# Designing a nanobody against an RlpA-like lipoprotein

The target is an RlpA-like lipoprotein from Orchesella cincta, possibly a single domain of it.

Target sequence: MKPILLTAFVLTISIAAVHGETGECSWYGAEGEIPQGWPTACGEGFDRFAMKAAHKTLPCGTKIRVRNLDNGKTVEVTINDRGPFTPGRIVDLTYEAFGYVEDRDRGRFPCDYEIL

Starting nanobody: EVQLVESGGGLVQPGGSLRLSCAASGFTISSYIIAWFRQAPGKEREGVSGINSGYDNTYYADSVKGRFTISSDNAKNTVYLQMNSLRPEDTAVYYCARRSGATGYRGDLYGYTYWGKGTLVTVSS

Predicted complex (target, then binder):
Amino acid sequence: MKPILLTAFVLTISIAAVHGETGECSWYGAEGEIPQGWPTACGEGFDRFAMKAAHKTLPCGTKIRVRNLDNGKTVEVTINDRGPFTPGRIVDLTYEAFGYVEDRDRGRFPCDYEIL
Amino acid sequence: EVQLVESGGGLVQPGGSLRLSCAASGFTISSYIIAWFRQAPGKEREGVSGINSGYDNTYYADSVKGRFTISSDNAKNTVYLQMNSLRPEDTAVYYCARRSGATGYRGDLYGYTYWGKGTLVTVSS
Repeated sequence: MKPILLTAFVLTISIAAVHGETGECSWYGAEGEIPQGWPTACGEGFDRFAMKAAHKTLPCGTKIRVRNLDNGKTVEVTINDRGPFTPGRIVDLTYEAFGYVEDRDRGRFPCDYEIL
Repeated sequence: EVQLVESGGGLVQPGGSLRLSCAASGFTISSYIIAWFRQAPGKEREGVSGINSGYDNTYYADSVKGRFTISSDNAKNTVYLQMNSLRPEDTAVYYCARRSGATGYRGDLYGYTYWGKGTLVTVSS
């Protein structure tokens, strides 16, 4: 009797996370730059202390996880505004959100994001 | 092709009223934030009022709250600034502008990149 070698072929379905683009992240809403409550493109009042971000095209209300590629730190934010339109920039974080992942005086960092 | 044309400026006595219009072409105003800015001689340009007509979302600078009202007529693609109880300190060139979006750290005037030529408002007795 020959032993039957049962090779179980486990089909591993890799669900790739929906990764957004790679580029530069910055921040906006320094004191005096944009007033608290000024209109955003998504119909909210701007709040420099909220965990929010601007993106050129992602739907309003989209949640993303932004990653600082220099240090690996991440922050989760919700899109409530449009921009940045500066070439090479992909996400502008609020004052508060940026501080979780980088020194604000640096102004920008290399980043990517994943859509949650 | 984006254009903003202000009108309705003029000379008015203190306590009077004016209505400014900002006629837009090349885009639909309900898809953007439109704002009024003003610049008095020797002063920096300052934000007066803004509207996101797609969300009925408005803002007023403290110096004009209760006296100025921003509104829109989307069918005419036009934004208005009703200015009541005018004061000599309101004398300025008034500009209509369309916001492009966030401009990052050290951004400019709230991220506004399309401007009209302005309309002069003079409040004098």

Numbering is sequential along each chain, not by an antibody scheme. At the starting site, the nanobody's CDR2 lies along target residues Pro35 to Gly43, while CDR3 reaches toward the target's Trp27, Tyr28, Asp81, Phe85 and Asp92.

All structures and binding changes here are computed, and none is confirmed by measurement. Each variant carries mutations in the nanobody and is compared with the reference, the best design so far.

## The CDR3 backbone and the CDR2 face

Should G104K be avoided?

Prediction: Yes, binding drops. In the reference, Gly104 of CDR3 makes a backbone hydrogen bond to target Asp92. Lysine might seem a natural partner for that acid, but the variant cannot be placed reliably on the target. The loop may need glycine's small size or backbone freedom here.

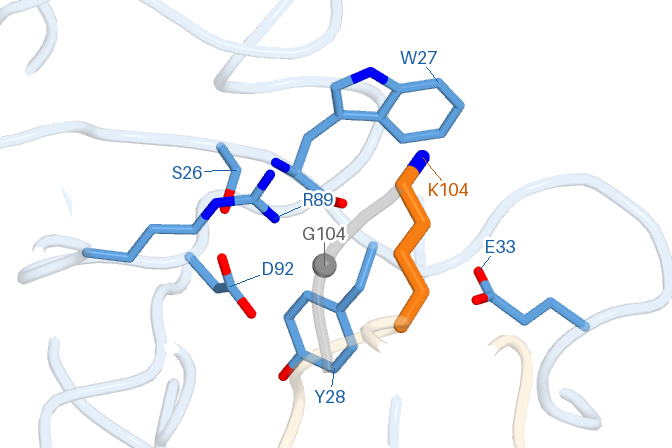
G104K near target Trp27, Tyr28 and Asp92, with the old side chain gray, the new one orange and target residues blue. In every panel, a dashed line is a polar contact in that particular model; the discussion ignores those that don't recur across predictions.

Is the interaction with the target likely to be reinforced by N52F with G101R?

Prediction: No, it is likely undermined. Asn52 in CDR2 hydrogen-bonds to the backbone of target Thr40 and Ala41, and Gly101 in CDR3 only grazes target Arg82 and Phe85. The variant's binding mode is uncertain. Phenylalanine cannot make asparagine's bonds, and arginine brings bulk and positive charge near target Arg82, so either could be responsible.

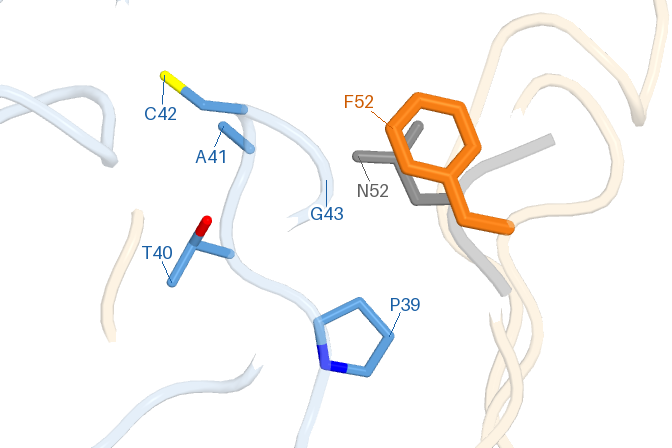
N52F beside target Thr40, Ala41 and Cys42.

Gain, loss or no change from Y55Q with N57T?

Prediction: Loss. In CDR2, Tyr55 rests against target Cys42 and Gly43, and Asn57 against target Pro39 and Gly43. No dependable arrangement emerges for the variant. Glycine leaves the target's backbone exposed, and a flat ring may cover it better than glutamine does, though N57T could also contribute.

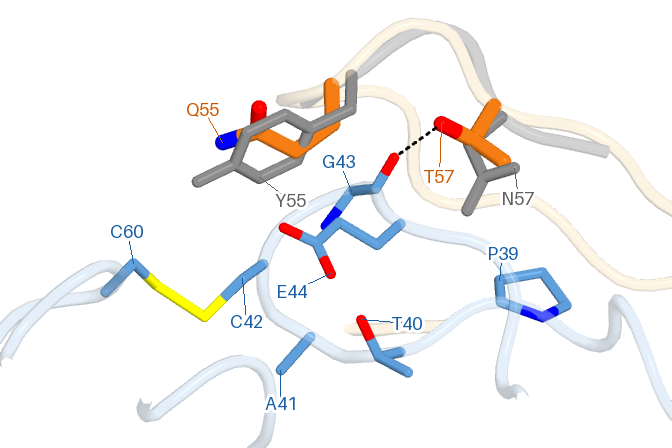
Y55Q and N57T near target Pro39, Cys42 and Gly43.

Should Y55T be avoided?

Prediction: Yes, binding weakens. Changing Tyr55 alone is enough to leave the complex poorly defined. Short, branched threonine probably cannot replace the ring's broad contact with target Cys42 and Gly43.

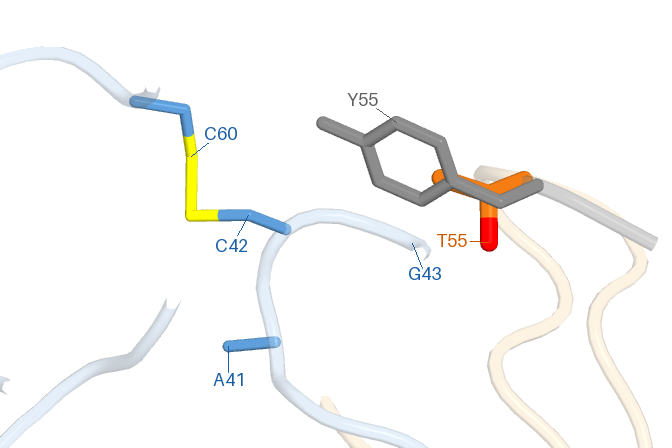
Y55T beside target Cys42 and Gly43.

## CDR3 side chains and their neighbours

Is the interaction likely to be reinforced by Y105L with Y112D?

Prediction: Yes, it is likely reinforced, and this variant becomes the reference. In CDR3, Tyr105 makes backbone hydrogen bonds to target Ser26 and Trp27 and leans on target Trp27 and Gly107, while Tyr112 hydrogen-bonds to target Trp38. After mutation the nanobody shifts, so that Leu105 meets target Glu33 and Ile34 and Asp112 lies against target Phe85.

The nanobody's Ala102 trades its backbone bond with target Arg82 for one with Asp81, and Thr103 replaces it against target Tyr28. Arg99 loses its salt bridge to target Asp81. Leucine beside isoleucine is a plausible hydrophobic match, but the gain belongs to the pair and the rearrangement together.

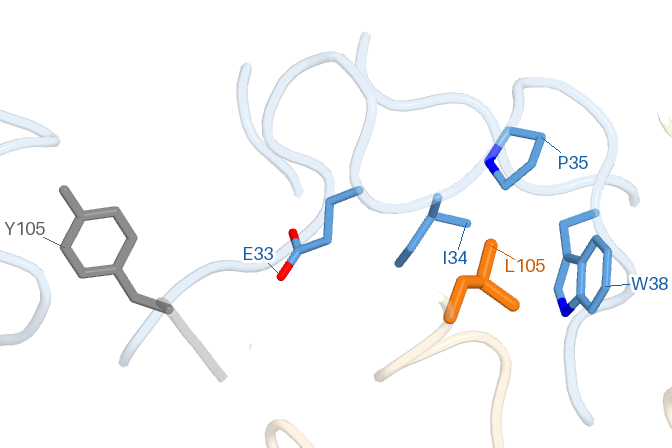
Y105L near target Glu33, Ile34 and Trp38, with the old binder laid onto the new pose.

Gain, loss or no change from A102V with T103N?

Prediction: A large loss. In CDR3, Val102 keeps alanine's backbone bond to target Asp81 and adds contact with target Ile34, Trp38, Thr40 and Phe46. Asn103 keeps threonine's contact with target Tyr28, reaches Pro84 and hydrogen-bonds to Asp92. These richer contacts do not explain the result, although crowding or the cost of burying a polar amide might.

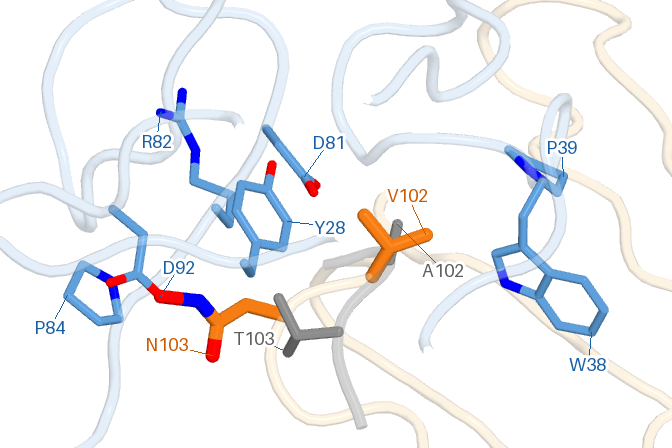
A102V and T103N among target Tyr28, Trp38, Asp81 and Asp92.

Should Y55G with Y110G be avoided?

Prediction: Yes, binding falls sharply. Tyr55 covers target Cys42 and Gly43, whereas Tyr110 in CDR3 has no consistent target contact in this reference. The variant finds no convincing placement. Two glycines remove aromatic surface and may loosen both loops, and their shares cannot be separated.

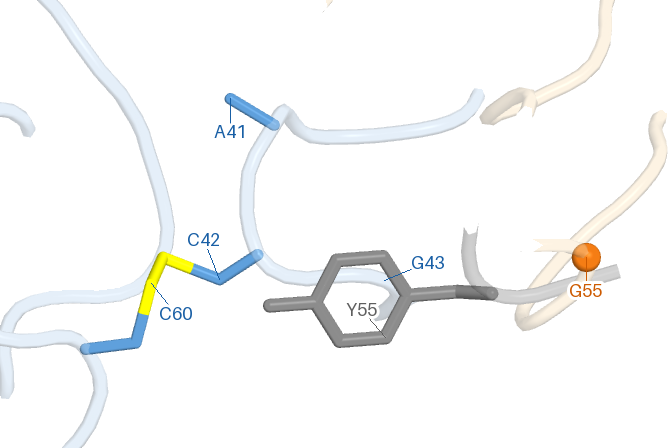
Y55G beside target Cys42 and Gly43.

Is the interaction likely to be reinforced by T103V with G107D?

Prediction: Yes, it is likely strengthened, and both mutations join the reference. Thr103 touches target Tyr28, while Val103 also reaches target Gly83, Pro84 and Asp92. Replacing a hydroxyl with a methyl may suit the tyrosine and proline rings. Nanobody position 107 makes no lasting target contact as either residue, but an indirect contribution remains possible.

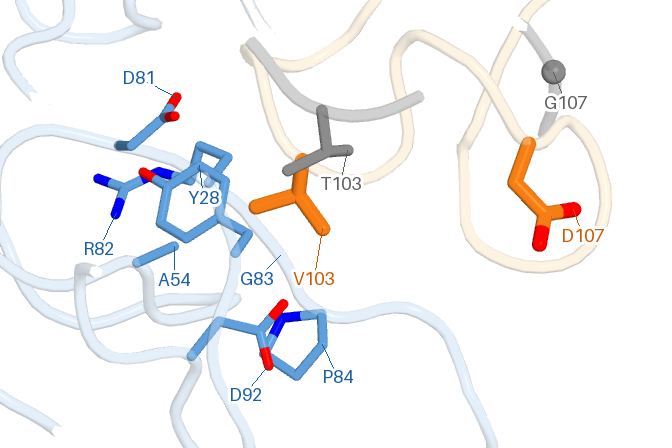
T103V and G107D, with target Tyr28, Gly83, Pro84 and Asp92.

Gain, loss or no change from L109G?

Prediction: A large loss. Neither leucine nor glycine at this CDR3 position holds a contact with the target, yet the nanobody's Val103 comes away from target Gly83, Pro84 and Asp92. Leu109 probably supports the loop's shape, which would let it matter without touching the target.

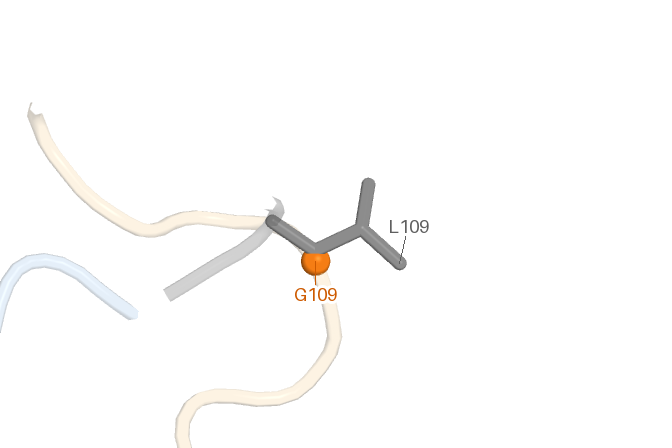
L109G, with no target residue close enough to be drawn.

## The surface around target Trp38 to Gly43

Should Y59E with Y110R be avoided?

Prediction: Yes, binding drops steeply. Tyr59 in CDR2 lies on target Pro35, Trp38 and Pro39, and Tyr110 now touches target Thr86. The variant's position on the target is unresolved. Charged glutamate is probably a poor substitute on a patch of nonpolar rings, but the arginine may share the blame.

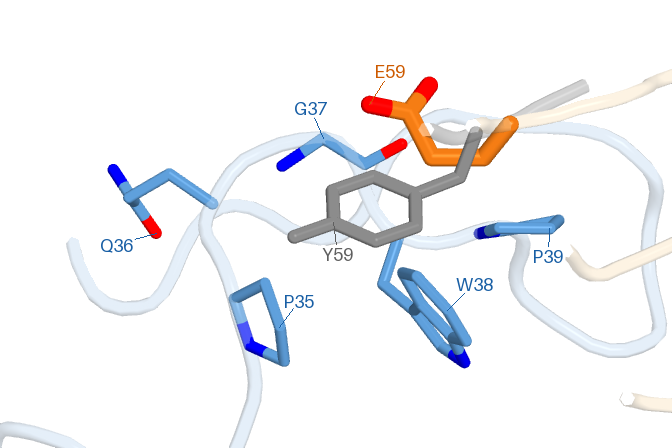
Y59E near target Pro35, Trp38 and Pro39.

Is the interaction likely to be reinforced by N52M with A102V?

Prediction: No, it is likely to be badly undermined. Asn52 bonds to the backbone of target Thr40 and Ala41, while Ala102 touches target Ile34 and bonds through its backbone to Asp81. No trustworthy complex results. Methionine lacks asparagine's amide, and valine may crowd the loop. Each position has now changed in two losing variants, though never alone.

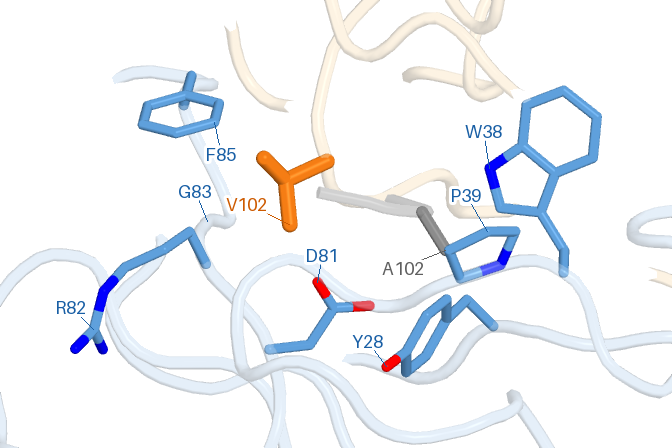
A102V near target Tyr28, Trp38 and Asp81.

Gain, loss or no change from R99L?

Prediction: Gain, and Leu99 is carried forward. Arg99 in CDR3 no longer has a stable target partner, and leucine only brushes target Trp38. The nanobody's Val103 leaves target Gly83, Pro84 and Asp92 but gains a backbone bond to Asp81. Its Arg106 gains a hydrogen bond to the backbone of target Trp27, while nearing the like charge of target Arg89. Removing an unpaired charge may let the loop settle more favorably.

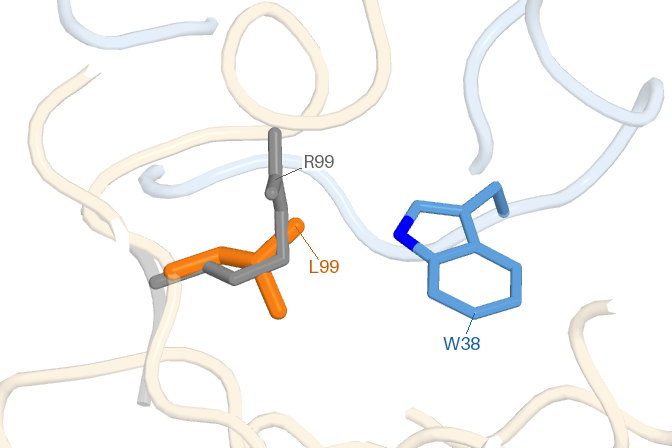
R99L beside target Trp38.

Should Y55G on its own be avoided?

Prediction: Yes, binding declines. Gly55 gives up tyrosine's contact with target Cys42 and Gly43, and Val103 loses its backbone bond to target Asp81. New contacts form, from Ile33 to target Ala41, Asn52 to target Gly43 and Val103 to target Phe85, but apparently do not compensate. As with threonine, the missing ring is the likely cause.

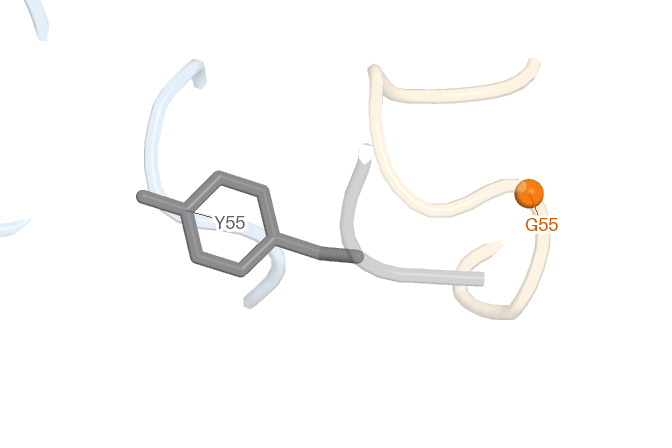
Y55G, with the old binder laid onto the new pose and no target residue close enough to be drawn.

Is the interaction likely to be reinforced by N57H with G101T?

Prediction: No, it is likely much weakened. His57 keeps asparagine's contacts with target Pro39 and Gly43, adds Glu44 and bonds to the backbone of target Gly37. Gly101 only skims target Ala41, Asp81 and Arg82, whereas Thr101 hydrogen-bonds to Asp81 and the Arg82 backbone. Asn52 gains contact with target Gly43, but Val103 loses its bond to target Asp81. The contacts hardly explain so large a loss; replacing glycine may strain CDR3.

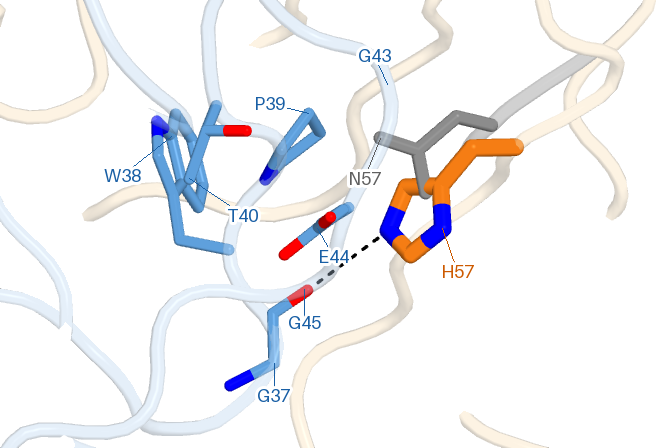
N57H near target Gly37, Pro39, Gly43 and Glu44.

Gain, loss or no change from A35P with I51P?

Prediction: A large loss. Ala35 in CDR1 sits against target Trp38, and Ile51 in CDR2 lightly touches target Pro39. The variant cannot be positioned with confidence. Proline lacks a backbone NH and restricts the chain, so either mutation could distort the strands supporting these loops.

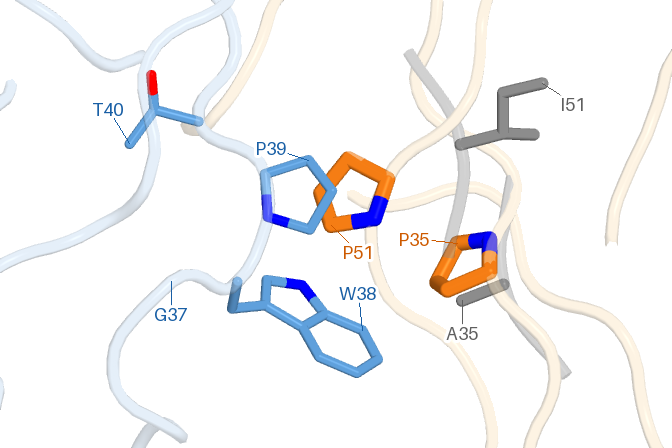
A35P and I51P near target Trp38 and Pro39, with the variant laid onto the earlier design's pose.

## The interface as a whole

The best design carries R99L, T103V, Y105L, G107D and Y112D, all in CDR3. It is predicted to bind far better than the start, with a confidently modelled interface.

Final nanobody: EVQLVESGGGLVQPGGSLRLSCAASGFTISSYIIAWFRQAPGKEREGVSGINSGYDNTYYADSVKGRFTISSDNAKNTVYLQMNSLRPEDTAVYYCARLSGAVGLRDDLYGDTYWGKGTLVTVSS

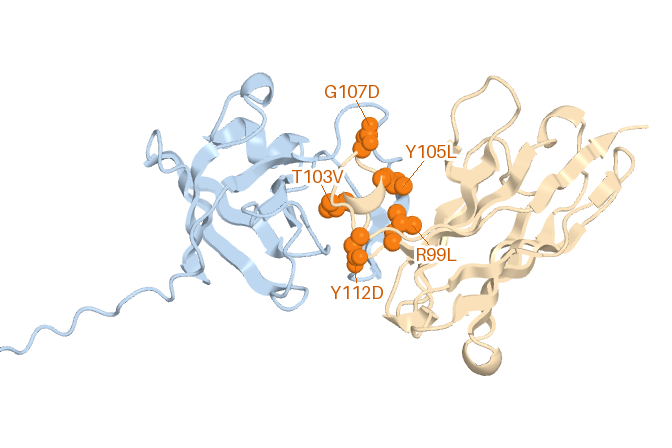
The whole final complex, with the target pale blue, the binder pale orange and side chains that differ from the start as orange spheres.

The predictions favor keeping CDR2 intact: an aromatic Tyr55 over target Cys42 and Gly43, the Asn52 amide on the backbone of target Thr40 and Ala41, Asn57 beside target Pro39, and Tyr59 on the target's Pro35 to Pro39 stretch. Of these, only Tyr55 is tested alone. The nanobody's Ala35, Phe37 and Leu105 add nonpolar contact with target Trp38.

In CDR3, they favor small Ala102 and nonpolar Val103, whose backbones bond to target Asp81, along with leucines at 99, 105 and 109. Arg106 forms a salt bridge with target Asp92, Tyr110 lies on target Thr86 and Pro87, and Ser100 and Asp112 meet target Phe85.

The predictions argue against trimming Tyr55 or Leu109 and against lysine at 104. From paired mutations, they also caution against bulk at 101 or 102, charges replacing Tyr59 and Tyr110, and prolines at 35 and 51. Extra contacts alone do not ensure a predicted gain; this target appears to reward a well-supported loop that fits its surface.